Mutating an antibody against an AlpA family phage regulatory protein

The target is an AlpA family phage regulatory protein from Bacillaceae, possibly a single domain of it: MEKVYLSQTDIGKMTEKVGWGDQRKIAVLRARNQFPKHDVRIGSTKGWKKETIDKWFKEVVEKDLQKREKNDL

The starting antibody Fv, with its heavy chain (HC) and light chain (LC) each numbered sequentially: VH: EVQLVESGGGLVQPGGSLRLSCAASGYTFTRYYMNWVRQAPGKGLEWVGWIYPRNGETTYAADFKRRFTFSLDTSKSTAYLQMNSLRAEDTAVYYCAKPNRPRRLLGNRFDVWGQGTLVTVSS VL: DIQMTQSPSSLSASVGDRVTITCSASQDIDNLLNWYQQKPGKAPKVLIYFAMISESGVPSRFSGSGSGTDFTLTISSLQPEDFATYYCQQADSTPYTFGQGTKVEIK

Predicted structure:
Amino acid sequence: MEKVYLSQTDIGKMTEKVGWGDQRKIAVLRARNQFPKHDVRIGSTKGWKKETIDKWFKEVVEKDLQKREKNDL
Amino acid sequence: EVQLVESGGGLVQPGGSLRLSCAASGYTFTRYYMNWVRQAPGKGLEWVGWIYPRNGETTYAADFKRRFTFSLDTSKSTAYLQMNSLRAEDTAVYYCAKPNRPRRLLGNRFDVWGQGTLVTVSS
Amino acid sequence: DIQMTQSPSSLSASVGDRVTITCSASQDIDNLLNWYQQKPGKAPKVLIYFAMISESGVPSRFSGSGSGTDFTLTISSLQPEDFATYYCQQADSTPYTFGQGTKVEIK
Repeated sequence: MEKVYLSQTDIGKMTEKVGWGDQRKIAVLRARNQFPKHDVRIGSTKGWKKETIDKWFKEVVEKDLQKREKNDL
Repeated sequence: EVQLVESGGGLVQPGGSLRLSCAASGYTFTRYYMNWVRQAPGKGLEWVGWIYPRNGETTYAADFKRRFTFSLDTSKSTAYLQMNSLRAEDTAVYYCAKPNRPRRLLGNRFDVWGQGTLVTVSS
Repeated sequence: DIQMTQSPSSLSASVGDRVTITCSASQDIDNLLNWYQQKPGKAPKVLIYFAMISESGVPSRFSGSGSGTDFTLTISSLQPEDFATYYCQQADSTPYTFGQGTKVEIK
């Protein structure tokens, strides 16, 4: 079974769809050491496992979105 | 408390018309798309379409585009579904449903539903 | 349009069983998938969103997994109140299509 790793751009497309921010926001978090460490590297390209990103999404993105939802009503 | 209350269902003959209402309360009506979802007896859920109360923008699932029309009365926080040229296959419970986030954002879930209103199309 | 295919259409199970329901999308929808539970005569209720996050108040025995095109709802130990029909629904693009449903019945 093929295992797919996510790039920063892939993750940013996901988060942009839901209104959290795009890959540029992720780049800022990475520069601040506030983003999960990559799981693989192919040359200069970094990749993350789905499981790593699911955890981060739940702990960071979803919590931020819930906060916005409470303010939007 | 966020609430949606559908009304206007009933028995109608084939070829007839019926207007359903969805009265919304407990939130800012103009911020959220209003969705319509139907369910034929013993069958699954089918998205009919949505209307954006802020500007009246609509999208319909293809099967409903010619016969169903969404409208609003923003002063009453109410959405309407006008159904024309009704057929037996339109027999269903019709729900309105609110997404959890405002504006056109993807990944929304329908977090509040009305109780549904039954439309029966029968000779 | 994105087609959502659930499997199985129905199943019979005993209290305490582990139940698995699958949902396949006709194209990649990332994690933009919802699971709903519906009991007779009631409106659907959200269980899981973003494929794997439980809605507030949903018992921990319900879990979701998957990404892309293949998704799973799992009930780790079926309870009497879990006999219902379950629907997946893609939230990636209009029309927001549902799977055909999976009816879970007591054996």

Every structure and binding effect described here is predicted by computation, and none has been measured.

Round 1. What happens when HC R101L replaces an arginine in CDR-H3 with leucine?

Result: The variant ranks far lower than the starting design, which remains the incumbent. HC Arg101 hydrogen-bonds to the backbone of target Val18 and lies against target Val18 and Glu69. With leucine, no reliable binding arrangement emerges. Its side chain has neither a hydrogen-bond donor nor a positive charge, a likely handicap beside a glutamate.

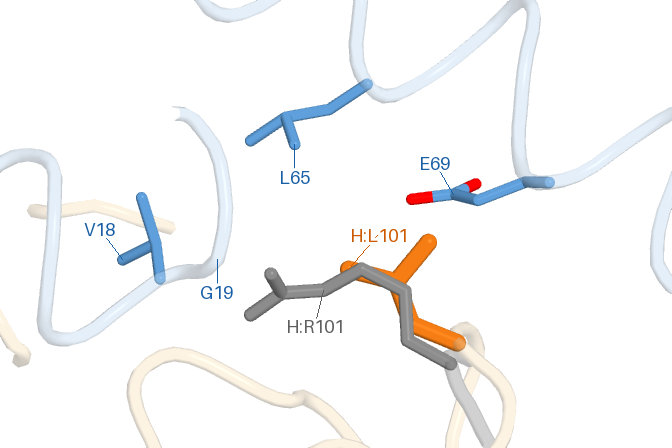
HC R101L is overlaid on the earlier pose, with the old side chain gray, the new one orange, and target Val18, Gly19, Leu65 and Glu69 blue. Throughout, dashed lines are the polar contacts of just the one model drawn; some don't hold up in repeat predictions, and the text doesn't count them.

Round 2. How do HC L105V and HC R109W fare together in CDR-H3?

Result: The pair ranks lower. HC Val105 rests against target Val18, which the leucine only grazes, while position 109 exchanges a faint contact with target Glu69 for one with Glu62. HC Arg101 gains a salt bridge to target Glu62 but loses its backbone hydrogen bond, and LC Phe50 leaves target Leu65. Neither mutation can be blamed separately.

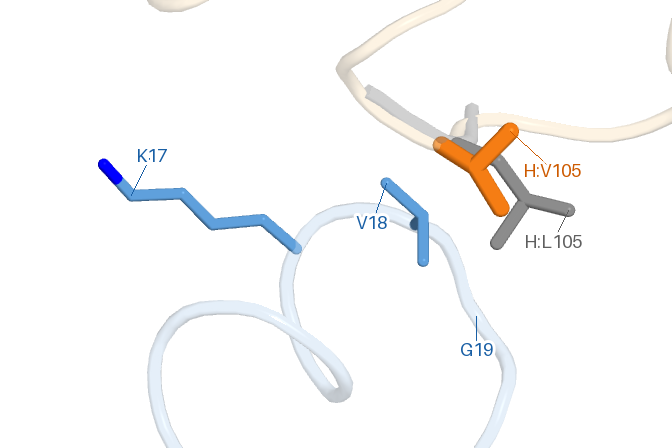
HC L105V is shown with target Lys17, Val18 and Gly19.

Round 3. What about HC Y32L in CDR-H1 with LC L32D in CDR-L1?

Result: This is predicted to be severely damaging. In the incumbent, HC Tyr32 sits against target Leu73 and LC Leu32 against target Lys17; the variant cannot be placed with confidence. Aspartate might seem a natural partner for lysine, but much of a lysine is hydrocarbon, and both mutations may remove useful nonpolar surface.

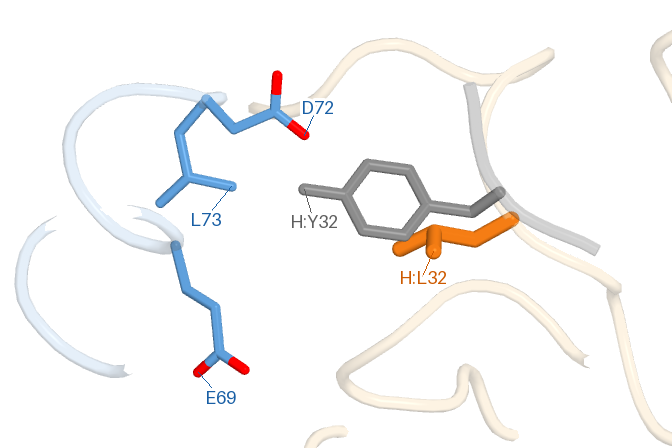
HC Y32L appears beside target Glu69, Asp72 and Leu73.

Round 4. Suppose HC R31T in CDR-H1 accompanies HC N100Q in CDR-H3. What follows?

Result: The design ranks far lower. HC Arg31 hydrogen-bonds to the backbone of target Asp72, and HC Asn100 bonds to target Glu69. Threonine lacks arginine's reach and charge, and glutamine carries its amide farther out. Either could matter, but the modelled complex is too uncertain to say.

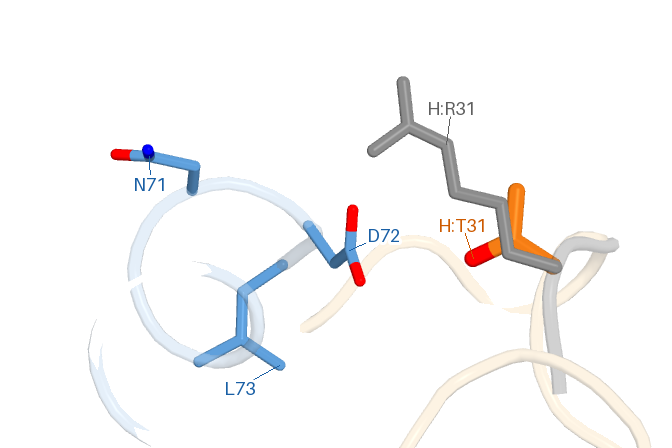
HC R31T is superimposed on the earlier pose near target Asn71, Asp72 and Leu73.

Round 5. What does trimming a CDR-H3 leucine with HC L106A do?

Result: It is predicted to be advantageous, and the variant becomes the incumbent. Leucine and alanine both lie against target Lys17 and form a backbone-to-backbone hydrogen bond with it. The larger side chain therefore seems unnecessary, although these unchanged contacts do not explain the gain.

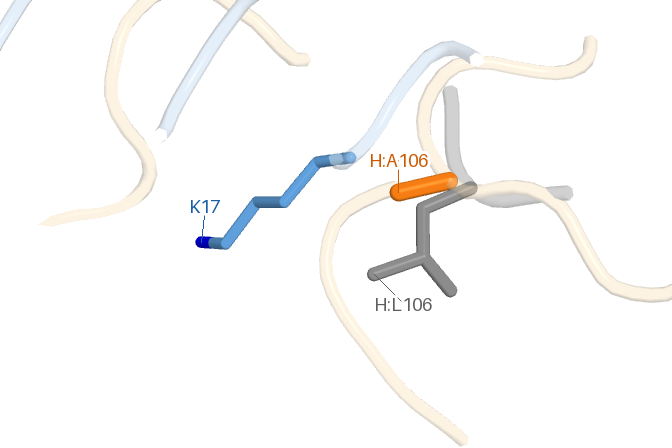
HC L106A is shown next to target Lys17.

Round 6. How does the design respond when HC R109M removes a charge from CDR-H3?

Result: It ranks far lower than the incumbent. HC Arg109 only brushes target Glu69, and methionine makes no lasting target contact. Elsewhere, HC Asn100 loses its hydrogen bond to target Glu69 and LC Phe50 leaves target Leu65, though HC Arg101 and LC Leu32 gain some packing. The cost may be indirect, arising from how the loop sits.

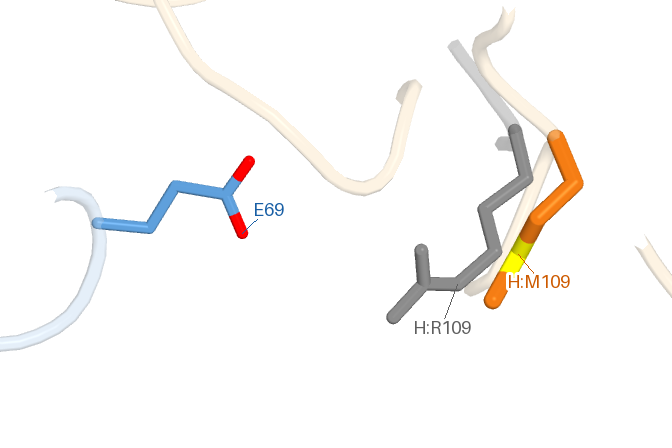
HC R109M is drawn with target Glu69.

Round 7. What if HC R109M comes with HC Y52N in CDR-H2?

Result: The combination is predicted to be damaging. Neither tyrosine nor asparagine at HC 52 holds a target contact. The bond from HC Asn100 to target Glu69 disappears again, but HC Arg101 now forms a salt bridge with that glutamate, which may soften the loss.

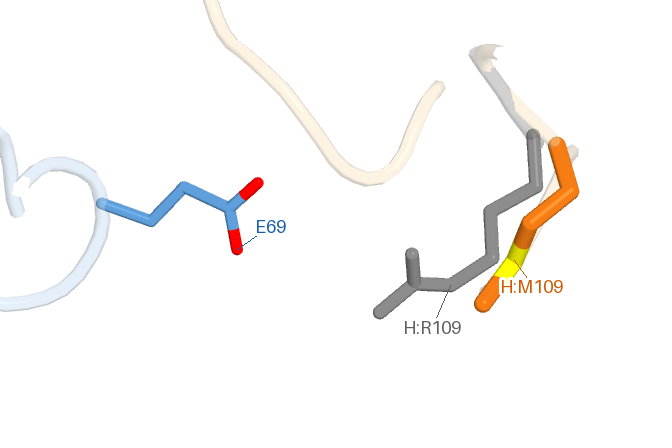
HC R109M, one of this round's mutations, appears with target Glu69.

Round 8. Where do HC L105K in CDR-H3 and LC D30S in CDR-L1 leave the design?

Result: They are predicted to be tolerated, ranking about level, and the incumbent stays. LC Asp30 lies against target Met14 and forms a salt bridge with target Lys17; serine keeps only a trace of the Met14 contact. HC Lys105 has no stable target partner. HC Ala106 loses its backbone bond to target Lys17 while LC Leu32 settles against that lysine, so losses and gains may offset each other.

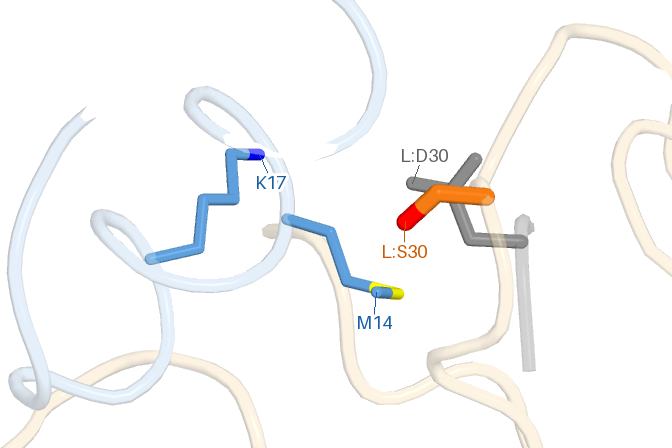
LC D30S is shown with target Met14 and Lys17.

Round 9. What comes of pairing HC R109M with LC L32A in CDR-L1?

Result: The variant ranks far lower, and no dependable complex is predicted. In the incumbent, HC Arg109 skims target Glu69, and LC Leu32 skims target Lys17 and Val18. Such light contacts explain little. HC R109M is already very costly alone in this background, so the round says little about the alanine.

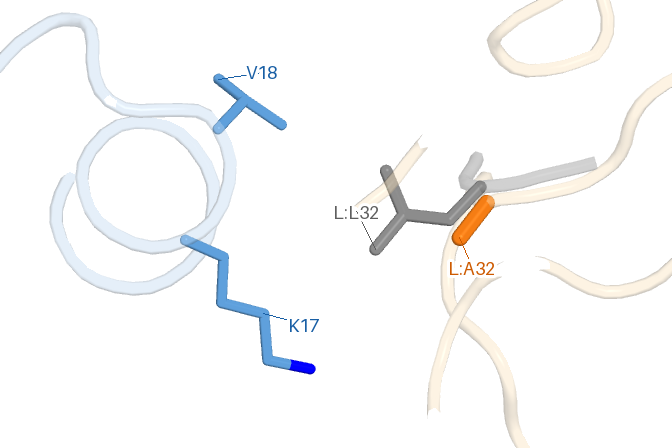
LC L32A is laid over the earlier pose beside target Lys17 and Val18.

Round 10. And LC D30S by itself?

Result: The ranking is essentially unchanged, and the mutation is not carried forward. Serine gives up the salt bridge to target Lys17 and most of the contact with target Met14. That bridge appears dispensable, perhaps because LC Asp92 also pairs with the same lysine.

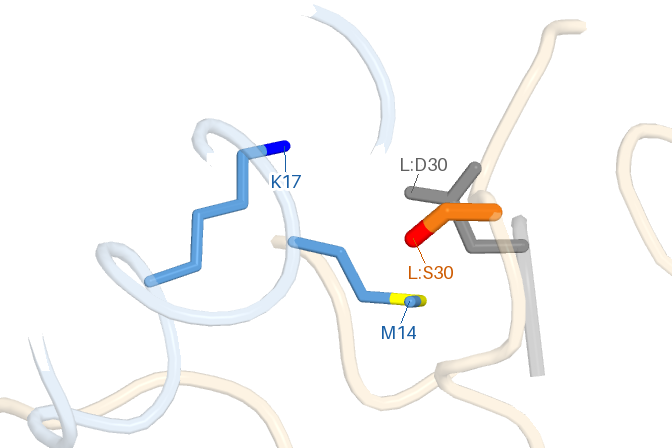
The single mutation LC D30S appears near target Met14 and Lys17.

Round 11. What is the effect of shortening two CDR-H3 residues with HC K98S and HC L105G?

Result: The change is predicted to be highly damaging. HC Lys98 only grazes target Leu73, as HC Leu105 does target Lys17, Val18 and Gly19, yet the variant finds no convincing placement. The contacts do not account for this. Glycine's flexibility or the loss of the lysine could unsettle the loop.

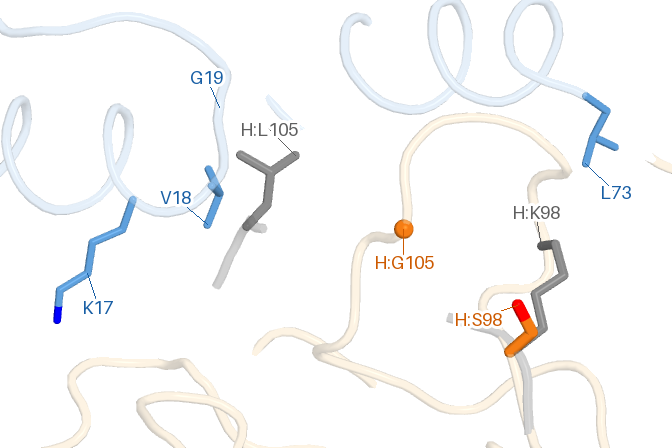
HC L105G and HC K98S are overlaid on the earlier pose with target Lys17, Val18, Gly19 and Leu73.

Round 12. What does a bulky ring do in CDR-H1, introduced by HC T28W?

Result: It is predicted to be tolerated, with no real gain, so the incumbent keeps threonine. HC Thr28 lightly touches target Leu73, whereas tryptophan finds no consistent partner and presumably buries little against the target. A new salt bridge between HC Arg31 and target Asp72 brings no net advantage.

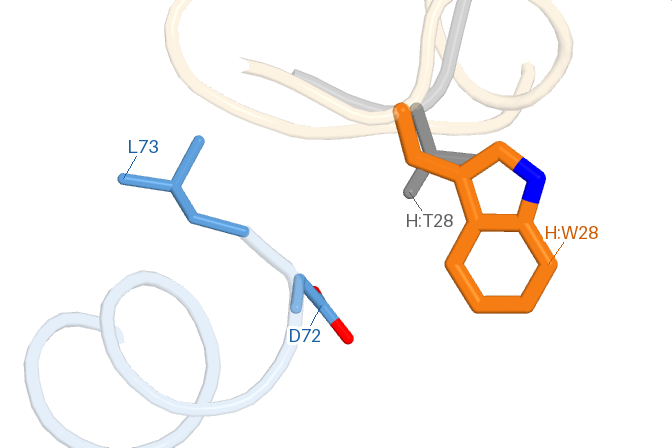
HC T28W is shown with target Asp72 and Leu73.

Round 13. How does HC L105F in CDR-H3 fare alongside LC D92P in CDR-L3?

Result: This pair ranks far lower, with no trustworthy bound arrangement. Proline cannot make the salt bridge from LC Asp92 to target Lys17, and it constrains the backbone. Phenylalanine adds bulk where HC Leu105 just reaches target Lys17, Val18 and Gly19. The lost bridge is a plausible cause, but it is not tested alone.

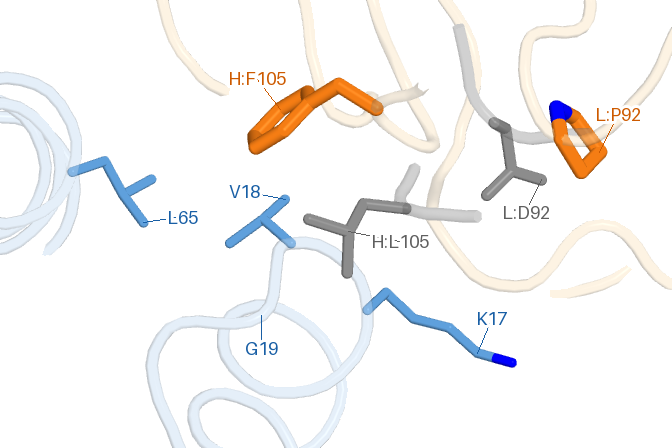
HC L105F and LC D92P appear with target Lys17, Val18, Gly19 and Leu65.

Round 14. What happens when HC L105K and LC L32A are combined?

Result: The design ranks higher, and both mutations join HC L106A in the incumbent. LC Ala32 nestles against target Lys17, which the leucine only brushes, while HC Lys105 makes no persistent target contact. HC Arg104 now hydrogen-bonds to the backbone of target Glu16 and lies on target Gly19, and LC Phe50 reaches target Met14. In exchange, HC Arg101 loses its bond to the target Val18 backbone, and HC Ala106 lets go of target Lys17. The benefit seems to come from reseating the loops, and the credit belongs to the pair.

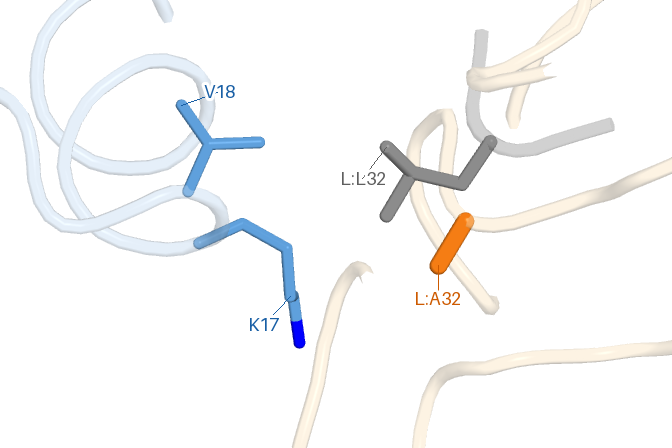
LC L32A is drawn beside target Lys17 and Val18.

Round 15. In this arrangement, what does HC R101N do?

Result: Asparagine is predicted to be damaging. HC Arg101 lies against target Val18 and Glu69 and forms a salt bridge with the latter. The short, neutral replacement scarcely reaches target Val18, Leu65 and Glu69, and LC Ala32 loses its packing with target Lys17. Since leucine also fares poorly here, the position probably needs length and positive charge.

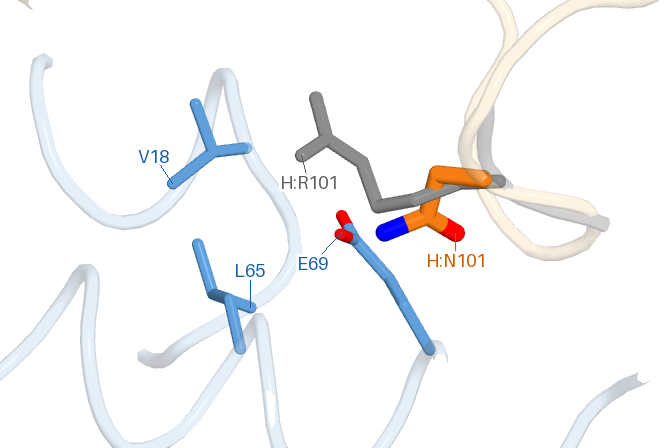
HC R101N is shown with target Val18, Leu65 and Glu69.

Round 16. What about HC R104L in CDR-H3 together with LC F50T in CDR-L2?

Result: Together they rank far lower. HC Leu104 still covers target Val18 and Gly19 but cannot reproduce arginine's hydrogen bonds to the backbone of target Glu16 and Lys17. LC Phe50 spreads across target Met14, Lys17, Val18 and Phe57, whereas threonine retains only Phe57. LC Met52 also loses a backbone hydrogen bond with target Lys58. Polar anchoring and nonpolar coverage decline together, so their shares are unknown.

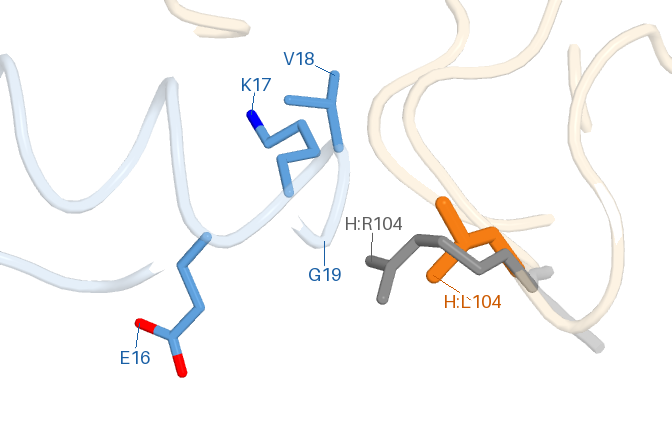
HC R104L appears with target Glu16, Lys17, Val18 and Gly19.

Round 17. How do HC R109M and LC D30S behave together on this incumbent?

Result: They are predicted to be advantageous, and both are kept. LC Ser30 gives up the salt bridge to target Lys17, HC Met109 holds no target contact, and HC Asn100 again loses target Glu69. This time, however, HC Arg31 gains packing and a salt bridge with target Asp72, and HC Arg101 adds a bridge to target Glu62. These pairings may outweigh the losses. Given its earlier record of lower rankings, HC R109M appears to depend on the mutations around it.

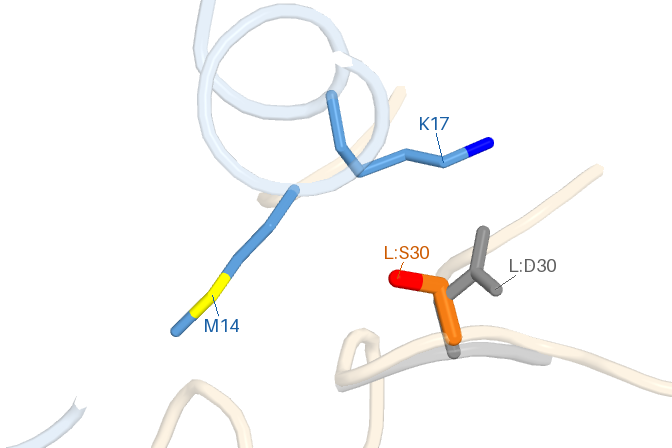
LC D30S is drawn alongside target Met14 and Lys17.

The best design overall carries HC L105K, HC L106A, HC R109M, LC D30S and LC L32A. It ranks far higher than the start, and its interface is predicted with confidence.

Its sequence: VH: EVQLVESGGGLVQPGGSLRLSCAASGYTFTRYYMNWVRQAPGKGLEWVGWIYPRNGETTYAADFKRRFTFSLDTSKSTAYLQMNSLRAEDTAVYYCAKPNRPRRKAGNMFDVWGQGTLVTVSS VL: DIQMTQSPSSLSASVGDRVTITCSASQDISNALNWYQQKPGKAPKVLIYFAMISESGVPSRFSGSGSGTDFTLTISSLQPEDFATYYCQQADSTPYTFGQGTKVEIK

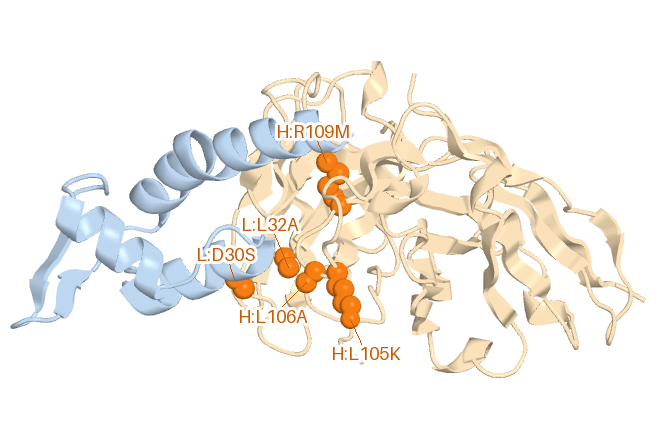
The whole complex shows the target in pale blue and the binder in pale orange, with side chains that differ from the start as orange spheres.

What, then, does this target want from a binder? Along the acidic target helix bearing Glu62, Glu69 and Asp72, the predictions favor long, positively charged side chains. HC Arg101 has the strongest support, since both of its replacements rank lower on their own. HC Arg31 and HC Arg103 pair with target Asp72, and LC Tyr49 hydrogen-bonds to target Glu62 and Gln66.

Around target Lys17, the favored arrangement has an acid at LC 92, an arginine at HC 104 donating hydrogen bonds to the target backbone, and alanine at HC 106. Alanine at LC 32 is favored in combination with HC Lys105, and the acid at LC 30 is expendable. For nonpolar surfaces, the predictions favor aromatic and hydrophobic cover: LC Phe50 over target Met14, Val18 and Phe57, LC Met52 and LC Ile53 beside target Phe57, and HC Tyr27 and HC Tyr32 against target Leu73.

The predictions argue against shorter, neutral residues at HC 101. On the weaker evidence of paired mutations, they also discourage stripping the arginines at HC 31 and 104, the rings at HC 32 and LC 50, or the acid at LC 92. Positions that hardly meet the target, such as HC 109, can still shift the predicted binding in either direction, so they are best judged afresh whenever their surroundings change.